# Shaping a minibinder against a staphylococcal YolD-like protein

The target is a YolD-like protein from Staphylococcus, possibly a single domain of it.

Target sequence: MKVINPDMPVFSEDQLSILNDKITYIMHKNIFCILSYWHNGYIQNIEGLIDRINTLENYIAITKGHDNNEIKIPLNHIVNIDF

The site combines a helix spanning Glu13 to Thr24 with residues around Ile53 and Leu75. The binder is a helical protein of 94 residues.

Starting design: NSSSFAIILGFNLFDLQYLLESPDPNIRSYVRRIIQAKDREEGKRRIRDLIDYLKRRGFDVSDAEEAFERLEREDSPELMKEVMRLIVRAVRRQ

The two are predicted to dock like this:
Amino acid sequence: MKVINPDMPVFSEDQLSILNDKITYIMHKNIFCILSYWHNGYIQNIEGLIDRINTLENYIAITKGHDNNEIKIPLNHIVNIDF
Amino acid sequence: NSSSFAIILGFNLFDLQYLLESPDPNIRSYVRRIIQAKDREEGKRRIRDLIDYLKRRGFDVSDAEEAFERLEREDSPELMKEVMRLIVRAVRRQ
């Protein structure tokens, strides 16, 4: 499910705070989630579990629930997360 | 592992990323040192170092300084997060 978006998303401090709280909650509780992220002009979705967050390397690692594929997504590409 | 420790300290991930992407290599270096602190006391000392650096460079860090003084009196993950948020605001306002 792709939406064309040629520019990376820009969020307010409040929106980023909400996003931060959701991500940390999902990770702490190890909850299956749906992560929406910008990639090369498109918004893409991935379903899975958050494996880790690497702040030094600027990514979130998420593994699909069905095939153990790990995808590393830059933190500044994250658009939304649902659970 | 540095990422896990930053999460334990209660830092906002996006505040850290904003600072790690700073064009100022010294800001990037201070933030990396904060993330890599071995305990909360070392983390607070390294946050003080970043605040001091920003002040020397002419940033208005008065809000961050006030919050850091509160953090020194009553250490909490919420105050730690607030100090870093205020540092980001000071850098962004430049």

All structures and outcomes here are computed, so binding is predicted rather than measured.

## The binder's first helix

Round 1 makes E21P in the first helix. The starting design has no reliable docked position, so Glu21 has no assignable partners. The change comes out behind in the prediction and is dropped. Docking remains uncertain, though proline may disturb the helix.

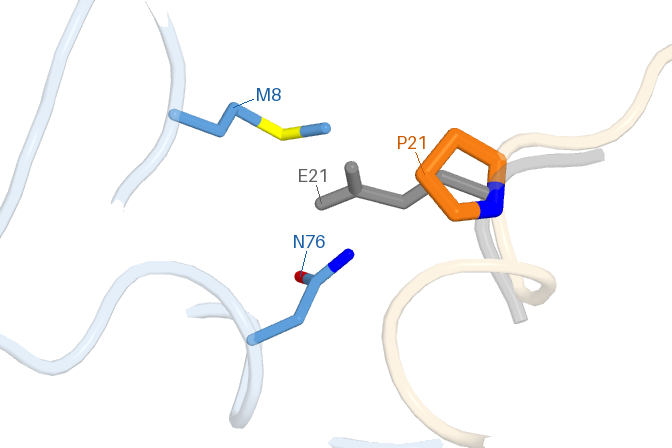
E21P near target Met8 and Asn76, the old binder overlaid on the new pose, with the old side chain gray, the new one orange and target residues blue. These views use one predicted model apiece and draw its polar contacts as dashes; the text counts only contacts that most of the models share.

Round 2 tries F14Y, adding a hydroxyl to a ring whose partners are likewise unknown. The modelled interaction gets weaker, and the start remains the running best. Without a settled pose, the cause is unclear.

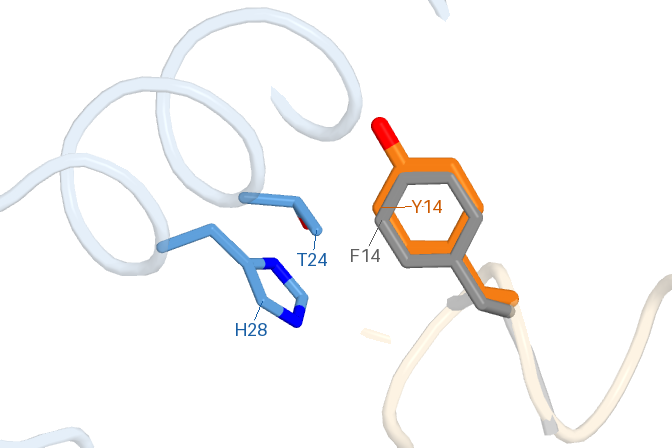
F14Y near target Thr24 and His28, the old binder overlaid on the new pose.

Round 3 replaces the neighbouring aspartate, also unplaced, through D15F. The design comes out ahead in the prediction and becomes the running best. It now docks credibly, with Phe15 against target Glu13 and Leu16. A ring probably suits this leucine and nearby acid better than a negative charge does.

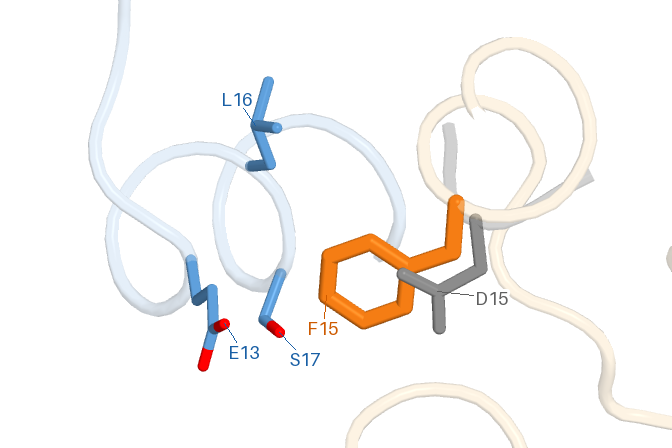
D15F with target Glu13, Leu16 and Ser17.

Round 4, F15R/E21Y, replaces that ring along with Glu21, which grazes target Asn58 and Asn76. The modelled interaction gets much weaker, and the pair is discarded. Docking is uncertain again. Losing the ring is a plausible cause, but Tyr21 may contribute.

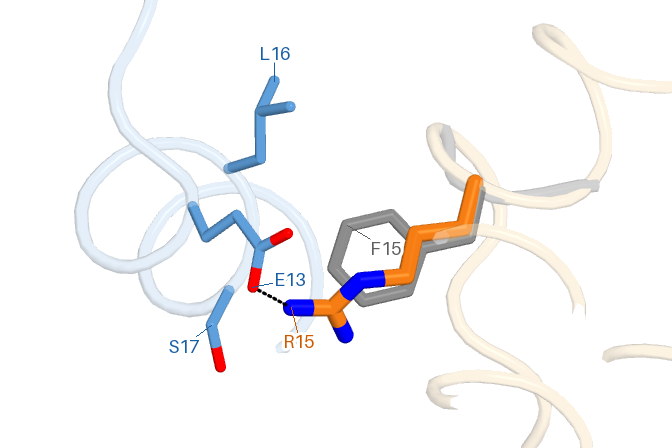
F15R with target Glu13, Leu16 and Ser17.

Round 5 makes I7L/L13V. Binder Ile7 rests on target Thr24 and Ile53, while Leu13 touches Ile53 and hydrogen-bonds through its backbone to Asn20. The pair comes out ahead in the prediction and is kept. Val13 preserves both contacts, and Leu7 only brushes the target. Binder Ser4 gains a backbone hydrogen bond with Ile53, and Leu20 and Ile35 reach target Thr55. The helix may seat better, though neither change can be credited alone.

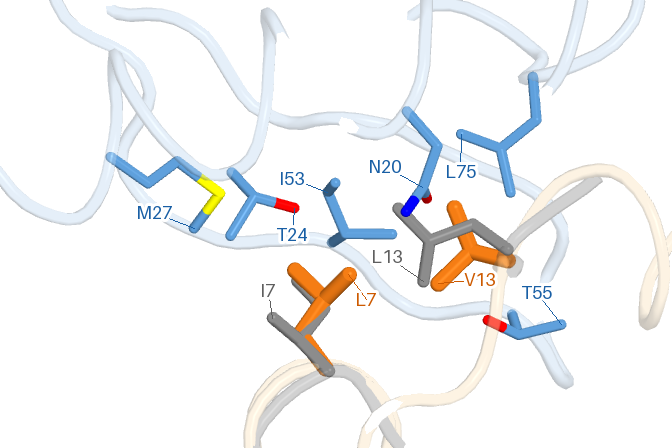
I7L/L13V with target Asn20, Thr24, Met27, Ile53, Thr55 and Leu75.

## The flanking helices

Round 6 tests K81Y in the binder's fifth helix, where Lys81 forms a salt bridge with target Asp21. The modelled interaction weakens, so lysine stays. Tyr81 hydrogen-bonds to target Ser17, which apparently does not make up for the lost charge pair.

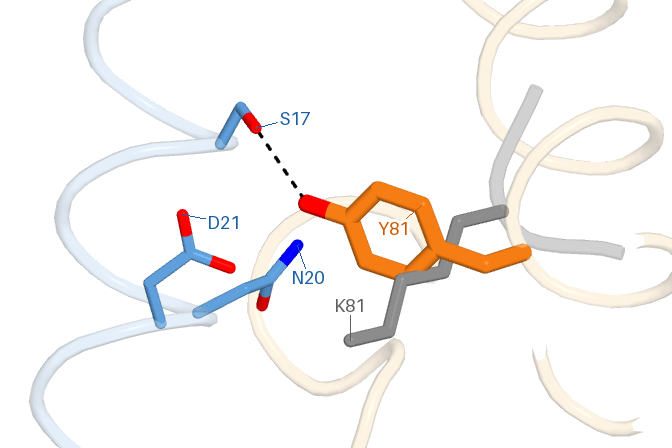
K81Y with target Ser17, Asn20 and Asp21.

Round 7, R89Q, neutralizes an arginine that only skims target Glu13. The prediction is about level, and the change is not adopted. Gln89 skims the same residue while binder Arg85 forms a salt bridge to it, perhaps compensating.

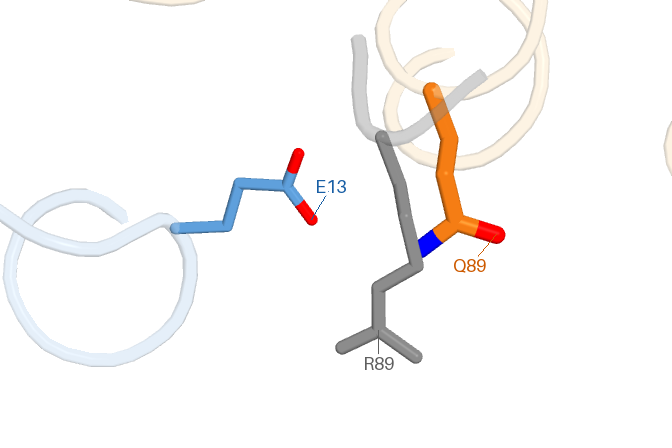
R89Q with target Glu13.

In round 8, Q36M alters a second-helix glutamine lying against target Leu56. The modelled interaction hardly moves, and Gln36 remains. Methionine makes only glancing contact with the leucine, so its hydrophobicity probably goes unused.

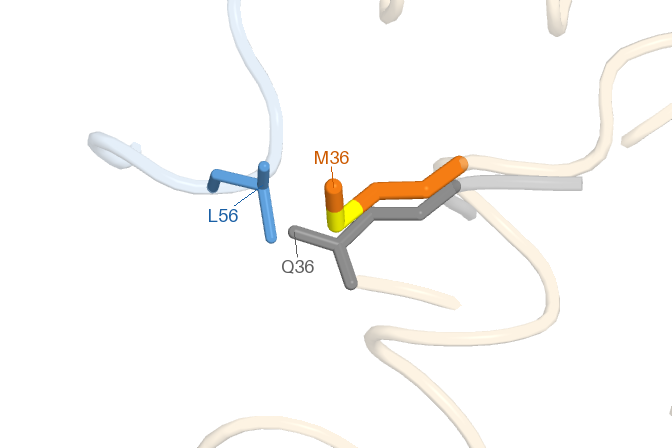
Q36M with target Leu56.

## The hydrophobic patch and its rim

Round 9 makes F14L. Binder Phe14 sits among target Leu16, Leu19, Asn20, Ile23, Leu75 and Ile78. The prediction is essentially unchanged, and phenylalanine stays. Leu14 loses Ile78 but keeps the rest and adds a backbone hydrogen bond to Asn20, suggesting that it fills this largely nonpolar pocket adequately.

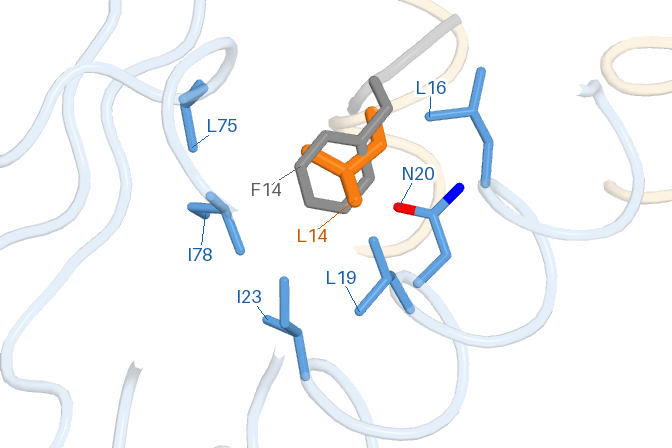
F14L with target Leu16, Leu19, Asn20, Ile23, Leu75 and Ile78.

Round 10 applies Q17L to a glutamine touching target Asn58 and Leu75. The designs tie in the prediction, leaving the running best in place. Leu17 contacts Leu75 and Asn76, seemingly an even trade on this partly polar rim.

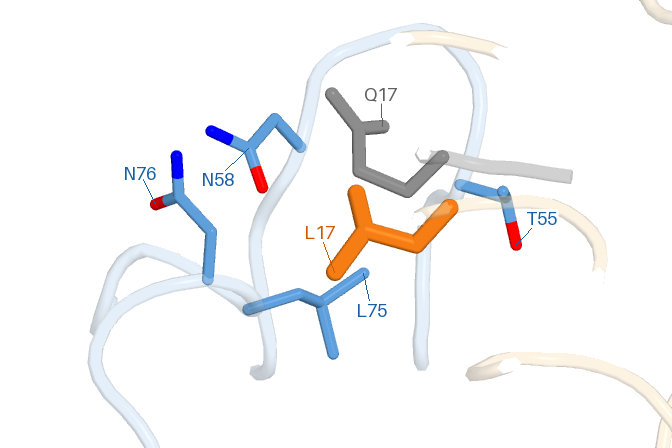
Q17L with target Thr55, Asn58, Leu75 and Asn76.

Round 11 makes E21Q, where binder Glu21 now hydrogen-bonds to target Asn76. The modelled interaction gets much stronger, and the change is carried forward. Gln21 merely brushes Asn58 and Asn76. Elsewhere, binder Phe11 reaches target Thr24 and Met27, Phe14 gains a backbone hydrogen bond to Asn20, and Ser3 and Ser4 let go. Similar shifts bring no gain in rounds 9 and 10, so contacts do not explain the result. A neutral amide may cost less to shield from water than a carboxylate.

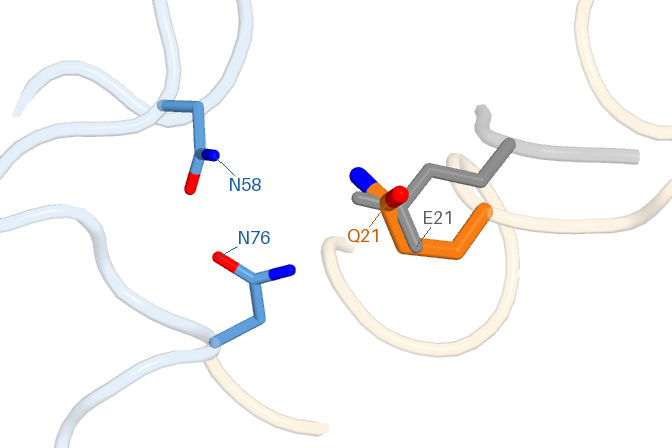
E21Q with target Asn58 and Asn76.

Round 12 combines Q17V/R85K. Binder Gln17 touches target Asn58 and Leu75, while Arg85 lies against Glu13 and forms a salt bridge with Asp14. The pair comes out ahead in the prediction and joins the running best. Val17 meets Leu75 and Asn76, Lys85 keeps the bridge, and binder Arg89 gains one with Glu13. Closer packing or better charge pairing could be responsible, and the two changes cannot be separated.

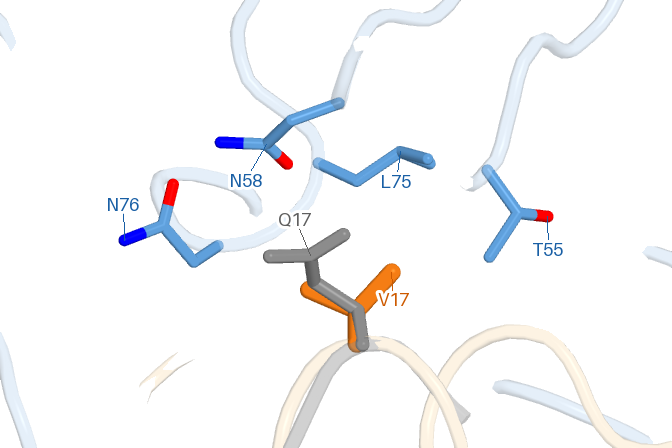
Q17V with target Thr55, Asn58, Leu75 and Asn76.

## The periphery

Round 13 tests R92V. Binder Arg92 hydrogen-bonds to the backbone of target Phe11, touches Ser12 and forms a salt bridge with Glu13. The prediction stays about level, and arginine is retained. Val92 only grazes target Phe11 and Glu13, so the lost bonds, probably exposed to water, seem to contribute little.

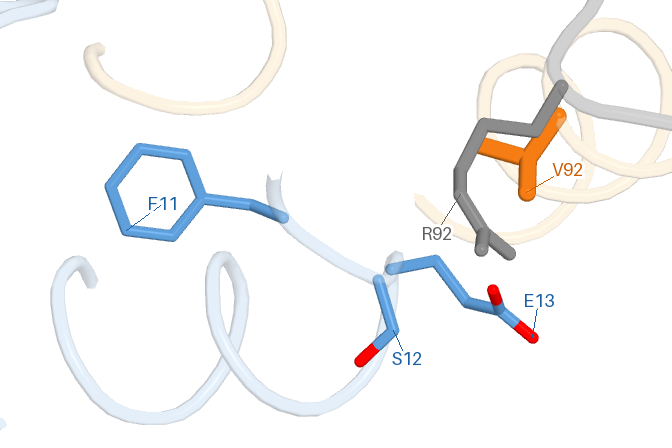
R92V with target Phe11, Ser12 and Glu13.

Round 14, D63E, lengthens a fourth-helix acid with no lasting target contact. The modelled interaction is much the same, and the change is set aside. Glu63 also finds no steady partner, which likely explains the result.

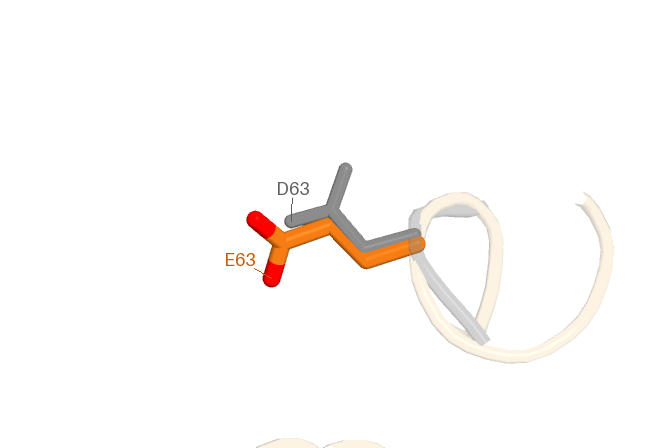
D63E, with no target residue close enough to draw.

Round 15 makes F11M, where binder Phe11 lies on target Thr24 and His28. The modelled interaction gets stronger, and methionine is kept. Met11 only lightly touches Asn20 and Thr24, and binder Lys81 loses its contacts with target Ser17. These losses do not explain the gain, although a flexible chain may fit this edge more easily than a ring.

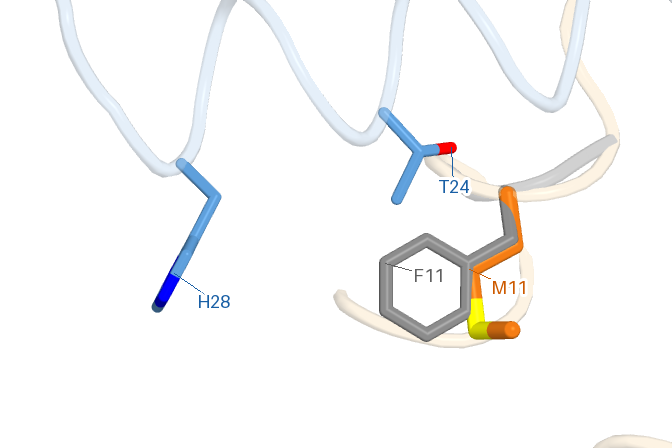
F11M with target Thr24 and His28.

## The pocket beside target Leu16

Round 16 adds two hydroxyls with F14Y/F15Y. Binder Phe14 fills its pocket, now reaching target Ile81 too, and Phe15 covers Leu16 and Ser17. The pair falls behind in the prediction and is dropped. Tyr14 hydrogen-bonds to the Leu75 backbone but loses Ile23, Ile78 and Ile81. Tyr15 loses Ser17, and binder Lys85 loses its salt bridge. A hydroxyl may keep ring 14 from settling into the pocket, consistent with round 2, though Tyr15 may share the cost.

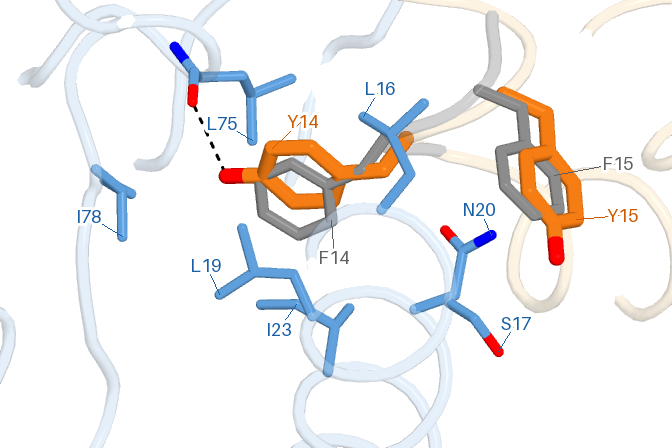
F14Y/F15Y with target Leu16, Ser17, Leu19, Asn20, Ile23, Leu75 and Ile78.

Round 17, V13E/F14I, replaces the pocket phenylalanine and binder Val13, which touches target Ile53 and Leu75 and bonds through its backbone to Asn20. The modelled interaction gets far weaker, and neither change is kept. Binder Glu13 retains only Ile53, Ile14 loses Leu19, Ile78 and Ile81, and both lose their hydrogen bonds to Asn20. A charge against nonpolar surface and a poorly filled pocket could each contribute.

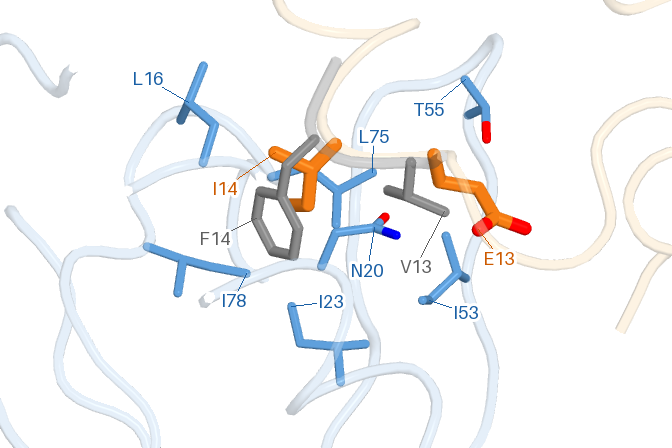
V13E/F14I with target Leu16, Asn20, Ile23, Ile53, Thr55, Leu75 and Ile78.

Round 18, F14A, cuts the same pocket-filling side chain to a methyl group. The design comes out far behind in the prediction, so Phe14 stays. Ala14 keeps target Leu16, Leu19 and the backbone bond to Asn20 but loses Ile23, Leu75, Ile78 and Ile81. Since leucine is tolerated, the penalty likely reflects lost nonpolar bulk more than lost aromaticity.

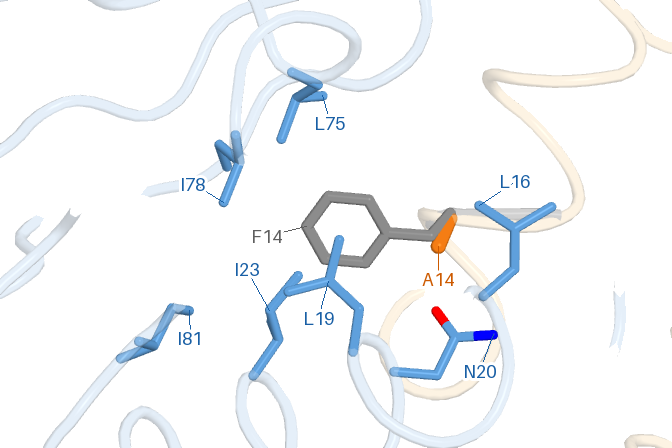
F14A with target Leu16, Leu19, Asn20, Ile23, Leu75, Ile78 and Ile81.

## What the target asks of a binder

The best design is that of round 15, carrying I7L/F11M/L13V/D15F/Q17V/E21Q/R85K. It comes out far ahead of the start in the prediction, with a confidently modelled interface.

Final design: NSSSFALILGMNVFFLVYLLQSPDPNIRSYVRRIIQAKDREEGKRRIRDLIDYLKRRGFDVSDAEEAFERLEREDSPELMKEVMKLIVRAVRRQ

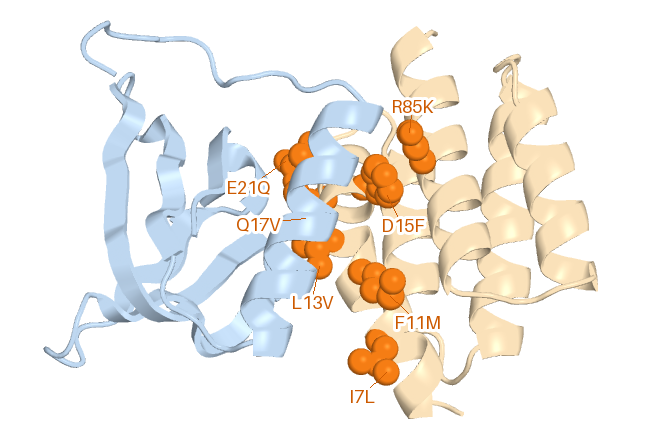
The final complex, target pale blue and binder pale orange, with side chains that differ from the start as orange spheres.

The predictions favor an interface centred on the binder's first helix. Position 14 needs a large nonpolar side chain, phenylalanine or leucine, for the pocket lined by target Leu16, Leu19, Ile23 and Leu75. Phe15 beside it covers target Leu16, and the backbone at 13 and 14 bonds to Asn20. Valines at 13 and 17 fit against Leu75, though each arrives with a second change. At the edges, the predictions prefer neutral glutamine at 21 and flexible methionine at 11.

On the fifth helix, they favor positive charge facing the target's acids, most clearly Lys81 opposite Asp21, with Lys85 meeting Asp14. Positions 36, 63, 89 and 92 tolerate the substitutions tried.

The predictions disfavor alanine or tyrosine at 14, aspartate at 15, glutamate or proline at 21, and tyrosine at 81. Glutamate at 13, isoleucine at 14, arginine or tyrosine at 15 and tyrosine at 21 also merit caution, although they fall behind only as members of pairs.